# Designing a nanobody against a Streptomyces SnoaL-like protein

The target is a SnoaL-like domain-containing protein from Streptomyces, and the binder is a 125-residue nanobody.

Target sequence: MTVPTSREVLEGFLSALQAHGARQAFERYAVEDYVQHNPNAGKGREGAIAYLEEEAAKGGRATVKRIIGDGEMVALHLHMEFADGSPDLAIVDIWRVENGKLVEHWGVAQEISKASVSAMF

Starting nanobody: EVQLQASGGGFVQPGGSLRLSCAASGYTLSNGTMGWFRQAPGKEREFVSAIGPGKFQITYYADSVKGRFTISRDNSKNTVYLQMNSLRAEDTATYYCAPGVGFPSSKEDFTEQYWGQGTQVTVSS

Predicted structure:
């Protein structure tokens, strides 16, 4: 059995997230002792699941802009749009991958500004 | 019995735009991931773009089309669209839509579903 690259793991996770939702995607692709550094989420894998389920309930659209990765680290650059009127966000999510599983995550978010003199993507 | 019909192709100059449509019968497009693929003569079918189901849609694009193509859907018309801008000669292909599309390199992807006839896009001076 071939060990997938970190990009393949992330793309598998995103495919599962689209098709089956956060719980199944995390249970398939993230280790049980997953470490989450998002200050707005609860602890660990369960906290990440609950956070994404809550965000998904708002409705909207996530556009993948870039996936950058090599070795054990992979980053996802995305544009979040929310149907509930919340501000759009530019997000970078970073994961550490071990043995074909997501093991650790960091994220940063920046509100999209129409006042920006440069395109934000 | 699922039927997917891609349409909106044609001849266009480099730099031009086209909007493709994918209409479905026997299948409710809002229930699953939908995607666009293309195939030029003598080449393998390649991924173009996908849009996820539900209230919160994940969209993604092949690197070759990012920034130029936009996927969307209108659930009231049971239709998925591909807006193609800044077209180039290398975009010439037959374009197909399909349900159940995952990310291109995923080994855990959903099996691609039935392919319709496709619609020809030709970008030429």
């Amino acid at each position: 059995m071939t060990v997938p690259t970190s990009r393949e793991v992330l793309e598998g996770f995103l495919s599962a997230l689209q098709a089956h939702g956060a719980r199944q995607a995390f249970e398939r692709y993230a280790v049980e002792d997953y470490v989450q550094h998002n200050p707005n989420a609860g602890k660990g894998r369960e906290g990440a699941i609950a956070y994404l389920e809550e965000e998904a309930a708002k409705g909207g659209r996530a556009t993948v802009k870039r996936i950058i990765g090599d070795g054990e680290m992979v980053a996802l650059h995305l544009h979040m749009e929310f149907a509930d009127g919340s501000p759009d966000l530019a997000i970078v999510d970073i994961w550490r991958v071990e043995n074909g599983k997501l093991v650790e995550h960091w994220g940063v978010a920046q509100e999209i500004s129409k006042a920006s003199v440069s395109a934000m993507f | 019995e699922v039927q997917l019909q891609a349409s909106g192709g044609g001849f266009v100059q480099p730099g031009g735009s086209l909007r493709l449509s994918c209409a479905a019968s026997g299948y409710t497009l809002s229930n699953g991931t939908m995607g666009w693929f293309r195939q030029a003569p003598g080449k393998e079918r390649e991924f173009v773009s996908a849009i996820g189901p539900g209230k919160f849609q994940i969209t993604y694009y092949a690197d070759s089309v990012k920034g130029r193509f936009t996927i969307s859907r209108d659930n009231s018309k049971n239709t998925v669209y591909l807006q193609m801008n800044s077209l180039r000669a290398e975009d010439t292909a037959t374009y197909y839509c399909a349900p159940g599309v995952g990310f291109p390199s995923s080994k855990e992807d959903f099996t691609e579903q039935y392919w319709g006839q496709g619609t020809q896009v030709t970008v030429s001076s």

The site on the target includes a strand from R61 to I67, the loop leading into it, and a helical surface from R7 to Q18. Numbering is sequential along each chain, with no antibody scheme, and residues belong to the nanobody unless assigned to the target.

All structures and outcomes here are computed, and none has been measured. Each variant is built on and compared with the best design so far, the incumbent.

## T33→I

Is T33→I predicted to help binding, hinder it, or neither?

Result: Neither, really, so the starting design stays. In CDR1, threonine only grazes target Q18, while isoleucine rests against it. Contacts gained elsewhere come with the loss of two backbone hydrogen bonds, so the changes may cancel.

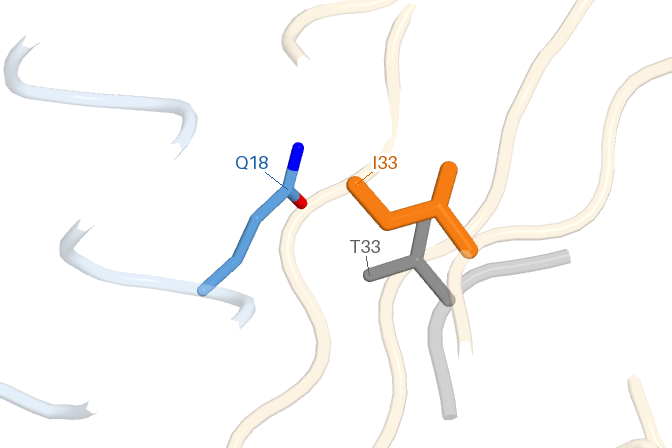
T33→I beside target Q18, with the old side chain gray, the new one orange and target residues blue. Only one of the repeated predictions is pictured each time, with dashes for its possible hydrogen bonds; a bond that most other predictions lack is treated as absent in the text.

## G52→Y and F56→D

Should I expect G52→Y with F56→D to leave binding intact, or change it?

Result: Expect a large change for the worse, with no reliable placement on the target. In the incumbent's CDR2, G52 skims target Q18, and F56 lies against target A56, G59, G60, R61, A62 and M80. Charge on this largely nonpolar patch, bulk at 52, or both could be responsible.

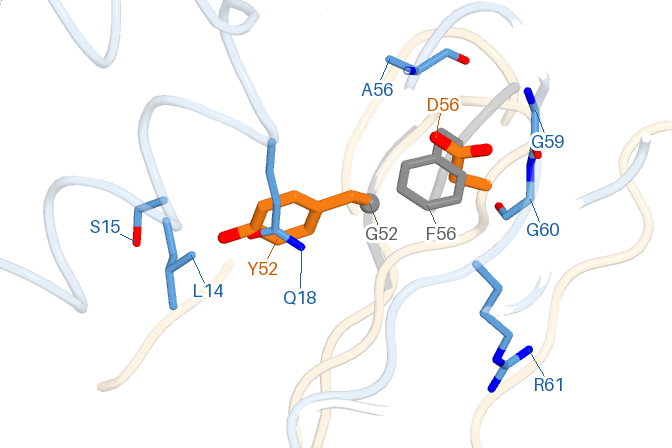
G52→Y and F56→D overlaid on the earlier pose, near target Q18, A56 and R61.

## F103→S

Is the F103→S variant predicted to be the better binder here?

Result: No, predicted worse. This CDR3 phenylalanine contacts target E11, L14, S15 and V64, spanning helix and strand. Serine only brushes target S15, so the lost nonpolar coverage probably explains the decline.

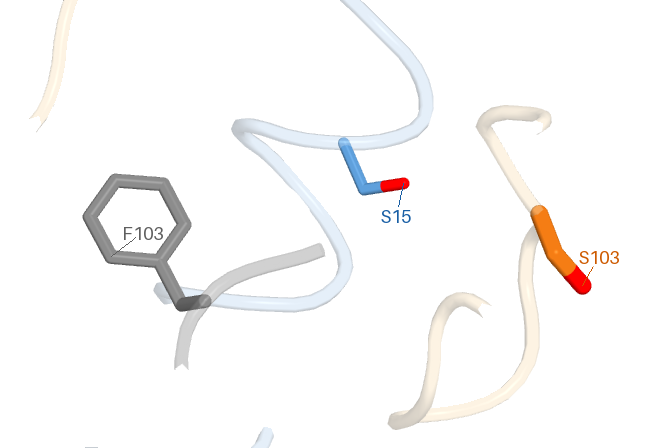
F103→S near target S15, with the old binder overlaid on the new pose.

## K55→Y and F103→L

Would dropping K55→Y with F103→L from the panel mean missing a better binder?

Result: No, predicted binding falls sharply, and no dependable complex emerges. In the incumbent, K55 hydrogen-bonds to the backbone of target A57 and G60. Tyrosine may fit that loop poorly, or leucine may cover too little of F103's patch.

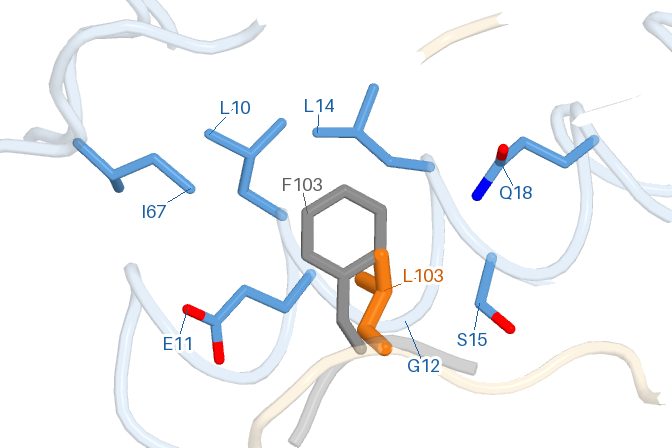
F103→L among target E11, L14, S15 and I67.

## F56→T

What is the computed verdict on F56→T: a help, a hindrance, or neither?

Result: A severe hindrance, leaving the nanobody's placement uncertain. This single mutation shows that position 56 matters. Threonine is probably too short and polar to replace the ring against target A56 and M80.

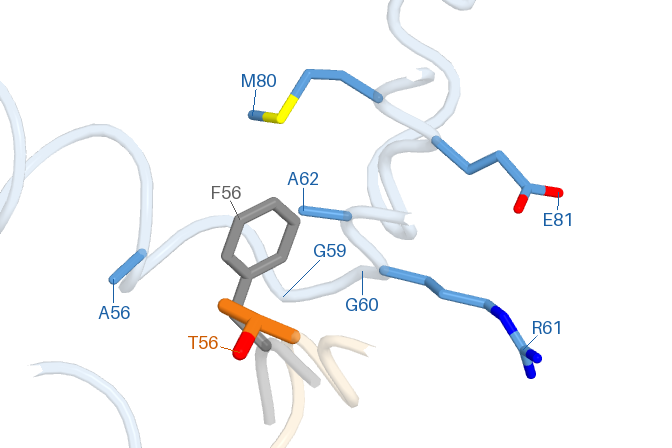
F56→T overlaid on the earlier pose, near target A56, A62 and M80.

## K55→R and F56→R

Should I expect K55→R with F56→R to preserve binding, or alter it?

Result: Expect much weaker binding, with no clear binding mode. Arginine keeps the charge at 55 but adds one where F56 meets nonpolar surface. The second change seems the likelier problem, though neither is tested alone.

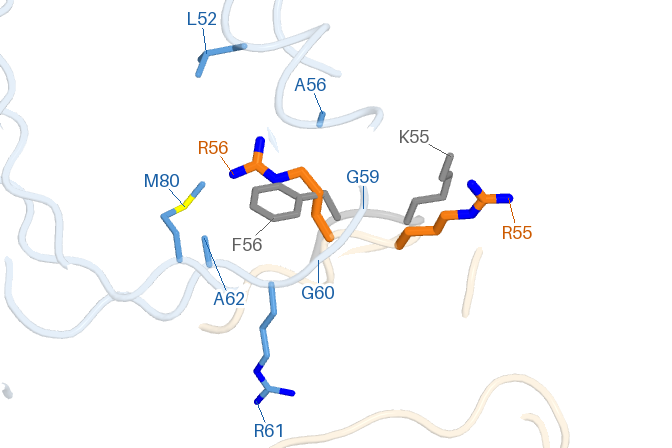
K55→R and F56→R overlaid on the earlier pose, near target A56, G60 and M80.

## F56→L and S105→K

Is the variant with F56→L and S105→K predicted to bind better?

Result: Yes, predicted better, and it becomes the incumbent. Leucine keeps most of phenylalanine's contacts, including target A56 and M80, so an aromatic ring appears unnecessary. In CDR3, serine's hydrogen bonds to target E11 give way to lysine's packing and salt bridge with that acidic residue. F103 also reaches target I67. The charge pairing may help, but neither mutation can be credited separately.

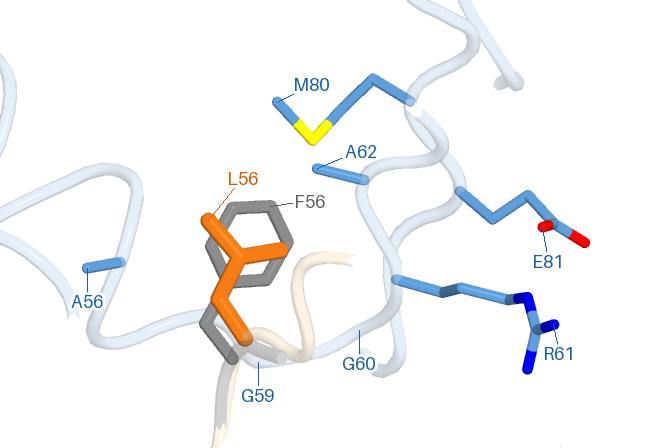
F56→L beside target A56, R61 and M80.

## G52→S

Would leaving out G52→S mean missing a better binder?

Result: No, predicted binding declines. Serine presses against target Q18, which glycine hardly reaches, while L56 loses contact with target A62. Even a small side chain here may nudge CDR2 out of position.

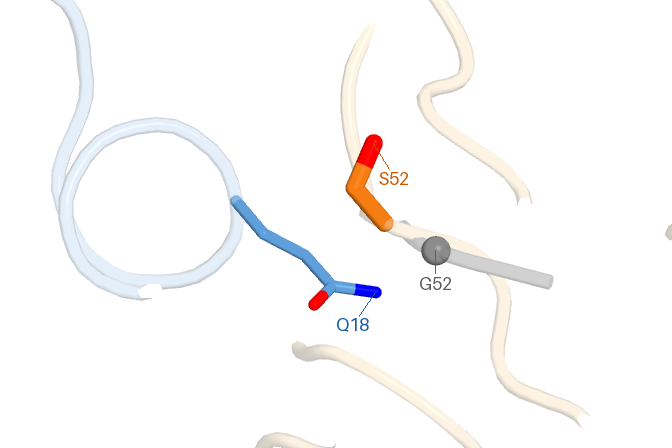
G52→S beside target Q18.

## G52→E

Is G52→E a predicted help, a hindrance, or neither?

Result: A major hindrance, with no trustworthy fit to the target. Glutamate adds bulk and charge beside target Q18. Together with the serine result, this suggests little room for a side chain.

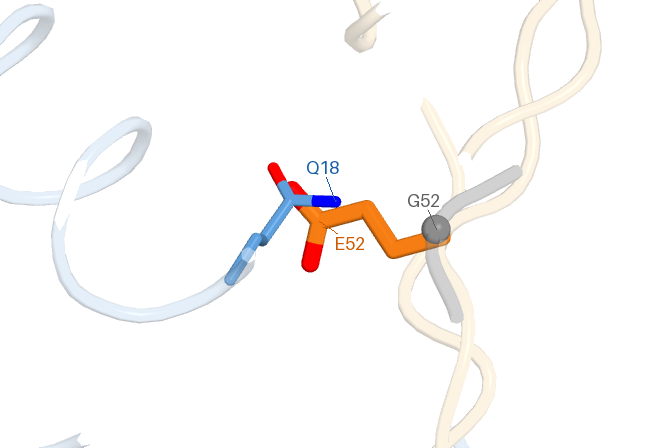
G52→E overlaid on the earlier pose, beside target Q18.

## L56→N and T59→Y

Should I expect L56→N with T59→Y to leave binding intact, or change it?

Result: Expect a steep decline, and the complex cannot be modelled reliably. Asparagine puts a polar amide on leucine's nonpolar patch. Tyrosine may also crowd the strand pairing at T59, which in the incumbent makes backbone hydrogen bonds with target A62 and V64.

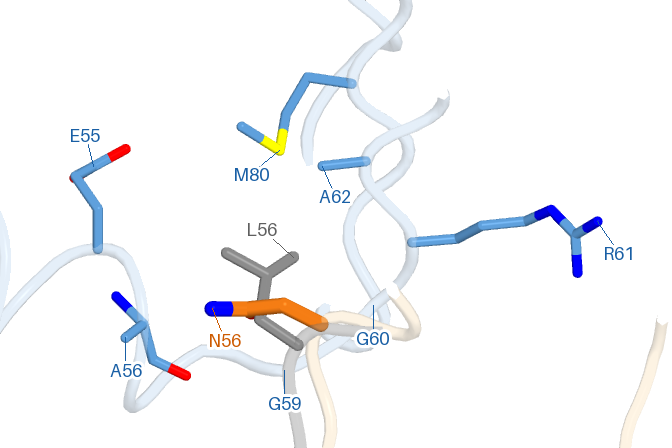
L56→N overlaid on the earlier pose, near target A56, A62 and M80.

## K55→S and Q57→W

Is K55→S with Q57→W predicted to make the better binder?

Result: No, predicted far worse, without a convincing placement. Serine may be too short for lysine's bond to target A57. Q57 pairs with target G60 and A62 through its backbone, which tryptophan could in principle also do, so the contacts leave the cause unclear.

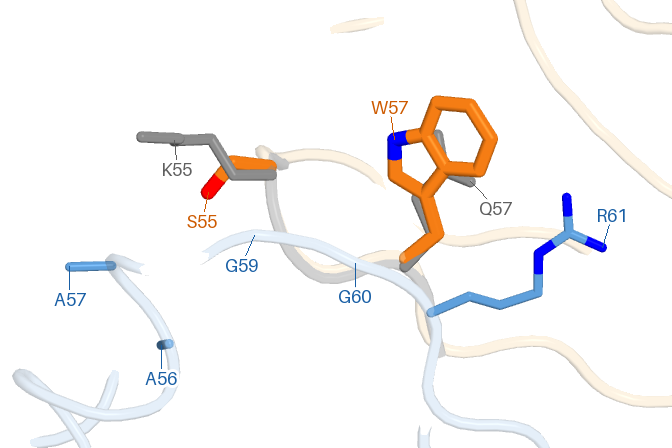
K55→S and Q57→W near target A57, G60 and R61.

## K55→D and G102→E

Would I miss a better binder by skipping K55→D with G102→E?

Result: No, predicted binding is far poorer and the arrangement uncertain. Aspartate cannot donate a side-chain hydrogen bond to target A57's backbone as lysine can. Glutamate may also crowd target S15 and Q18, which G102 only skims.

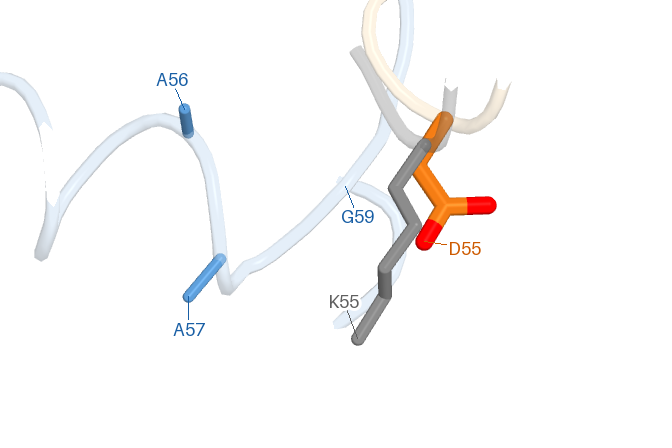
K55→D overlaid on the earlier pose, near target A56, A57 and G59.

## A50→L and T59→I

What is the computed verdict on A50→L with T59→I: a help, a hindrance, or neither?

Result: A help, and both join the incumbent. I59 keeps the backbone pairing with target A62 and V64 and trades threonine's hydrogen bond to target T63 for packing. Isoleucine, branched like threonine, generally suits strands. L50 grazes target Q18, where alanine has no lasting contact. Either mutation could contribute.

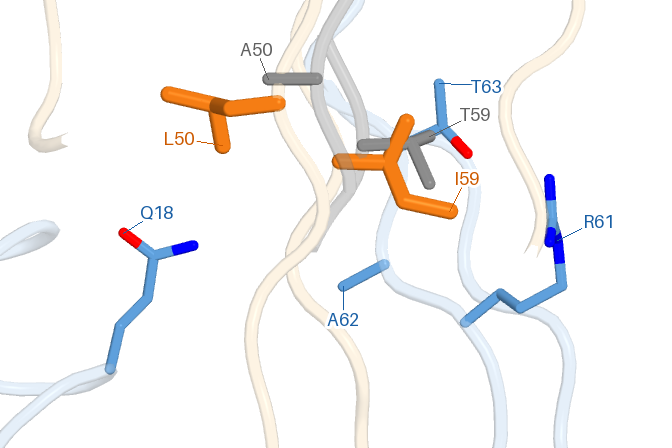
A50→L and T59→I with target Q18, R61, A62 and T63.

## L50→P and L56→F

Should I expect L50→P with L56→F to preserve binding, or alter it?

Result: Expect a change for the worse. Phenylalanine keeps leucine's contacts and adds target F82, but I59 and K105 lose their packing against target T63 and E11, respectively. Proline, like leucine, hardly reaches target Q18. It may distort the nanobody's strand, although its effect is not isolated.

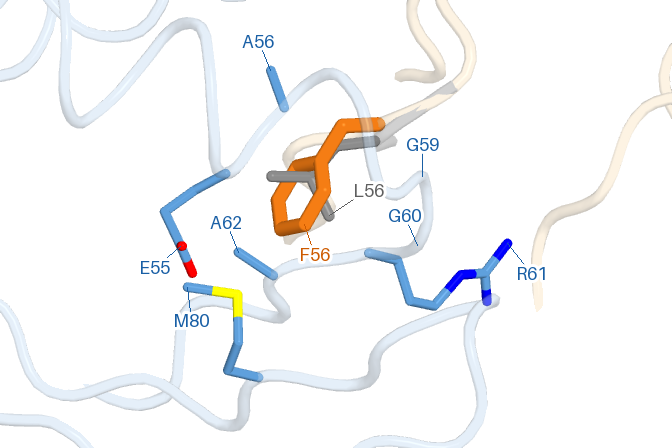
L56→F beside target A56, R61 and M80.

## K107→Y

Is the K107→Y variant predicted to be the better binder here?

Result: Yes, predicted better, and it becomes the incumbent. This CDR3 lysine only brushes target T2, whereas tyrosine settles against target P4, E8 and Y29. F110 also gains contact with target A16. The wider footprint apparently outweighs losing L56's contact with target A62 and I71's backbone hydrogen bond to target R61.

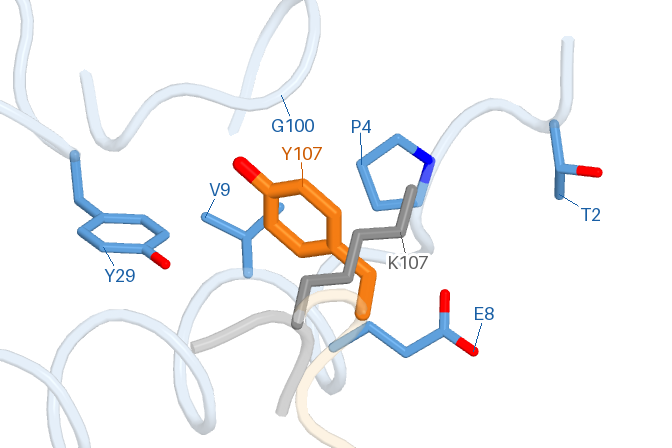
K107→Y among target T2, P4, E8 and Y29.

## What does this target want from a binder?

The best design carries A50→L, F56→L, T59→I, S105→K and K107→Y. It is predicted to bind far better than the start, with a confidently modelled interface.

Final nanobody: EVQLQASGGGFVQPGGSLRLSCAASGYTLSNGTMGWFRQAPGKEREFVSLIGPGKLQIIYYADSVKGRFTISRDNSKNTVYLQMNSLRAEDTATYYCAPGVGFPKSYEDFTEQYWGQGTQVTVSS

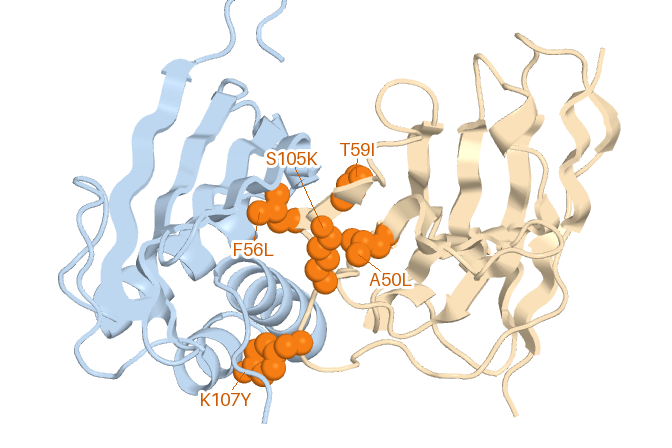
The final complex, with the target pale blue, the nanobody pale orange and the mutated side chains as orange spheres.

The predictions favor a CDR2 whose backbone at 55, 57 and 59 pairs with target G60, A62 and V64. They prefer glycine at 52 and a sizeable hydrophobic residue, leucine or phenylalanine, at 56. Isoleucine at 59 does well alongside leucine at 50.

In CDR3, they favor phenylalanine at 103 between the target's helix and strand, and tyrosine at 107 against target P4 and Y29. Lysine at 105, beside target E11, is supported only together with L56, and its salt bridge is absent from the final model.

They argue against side chains at 52, polar or charged residues at 56, and shrinking 103. Replacing K55, or introducing P50, W57, Y59 or E102, also calls for caution, though these fare poorly in pairs and are never tested alone.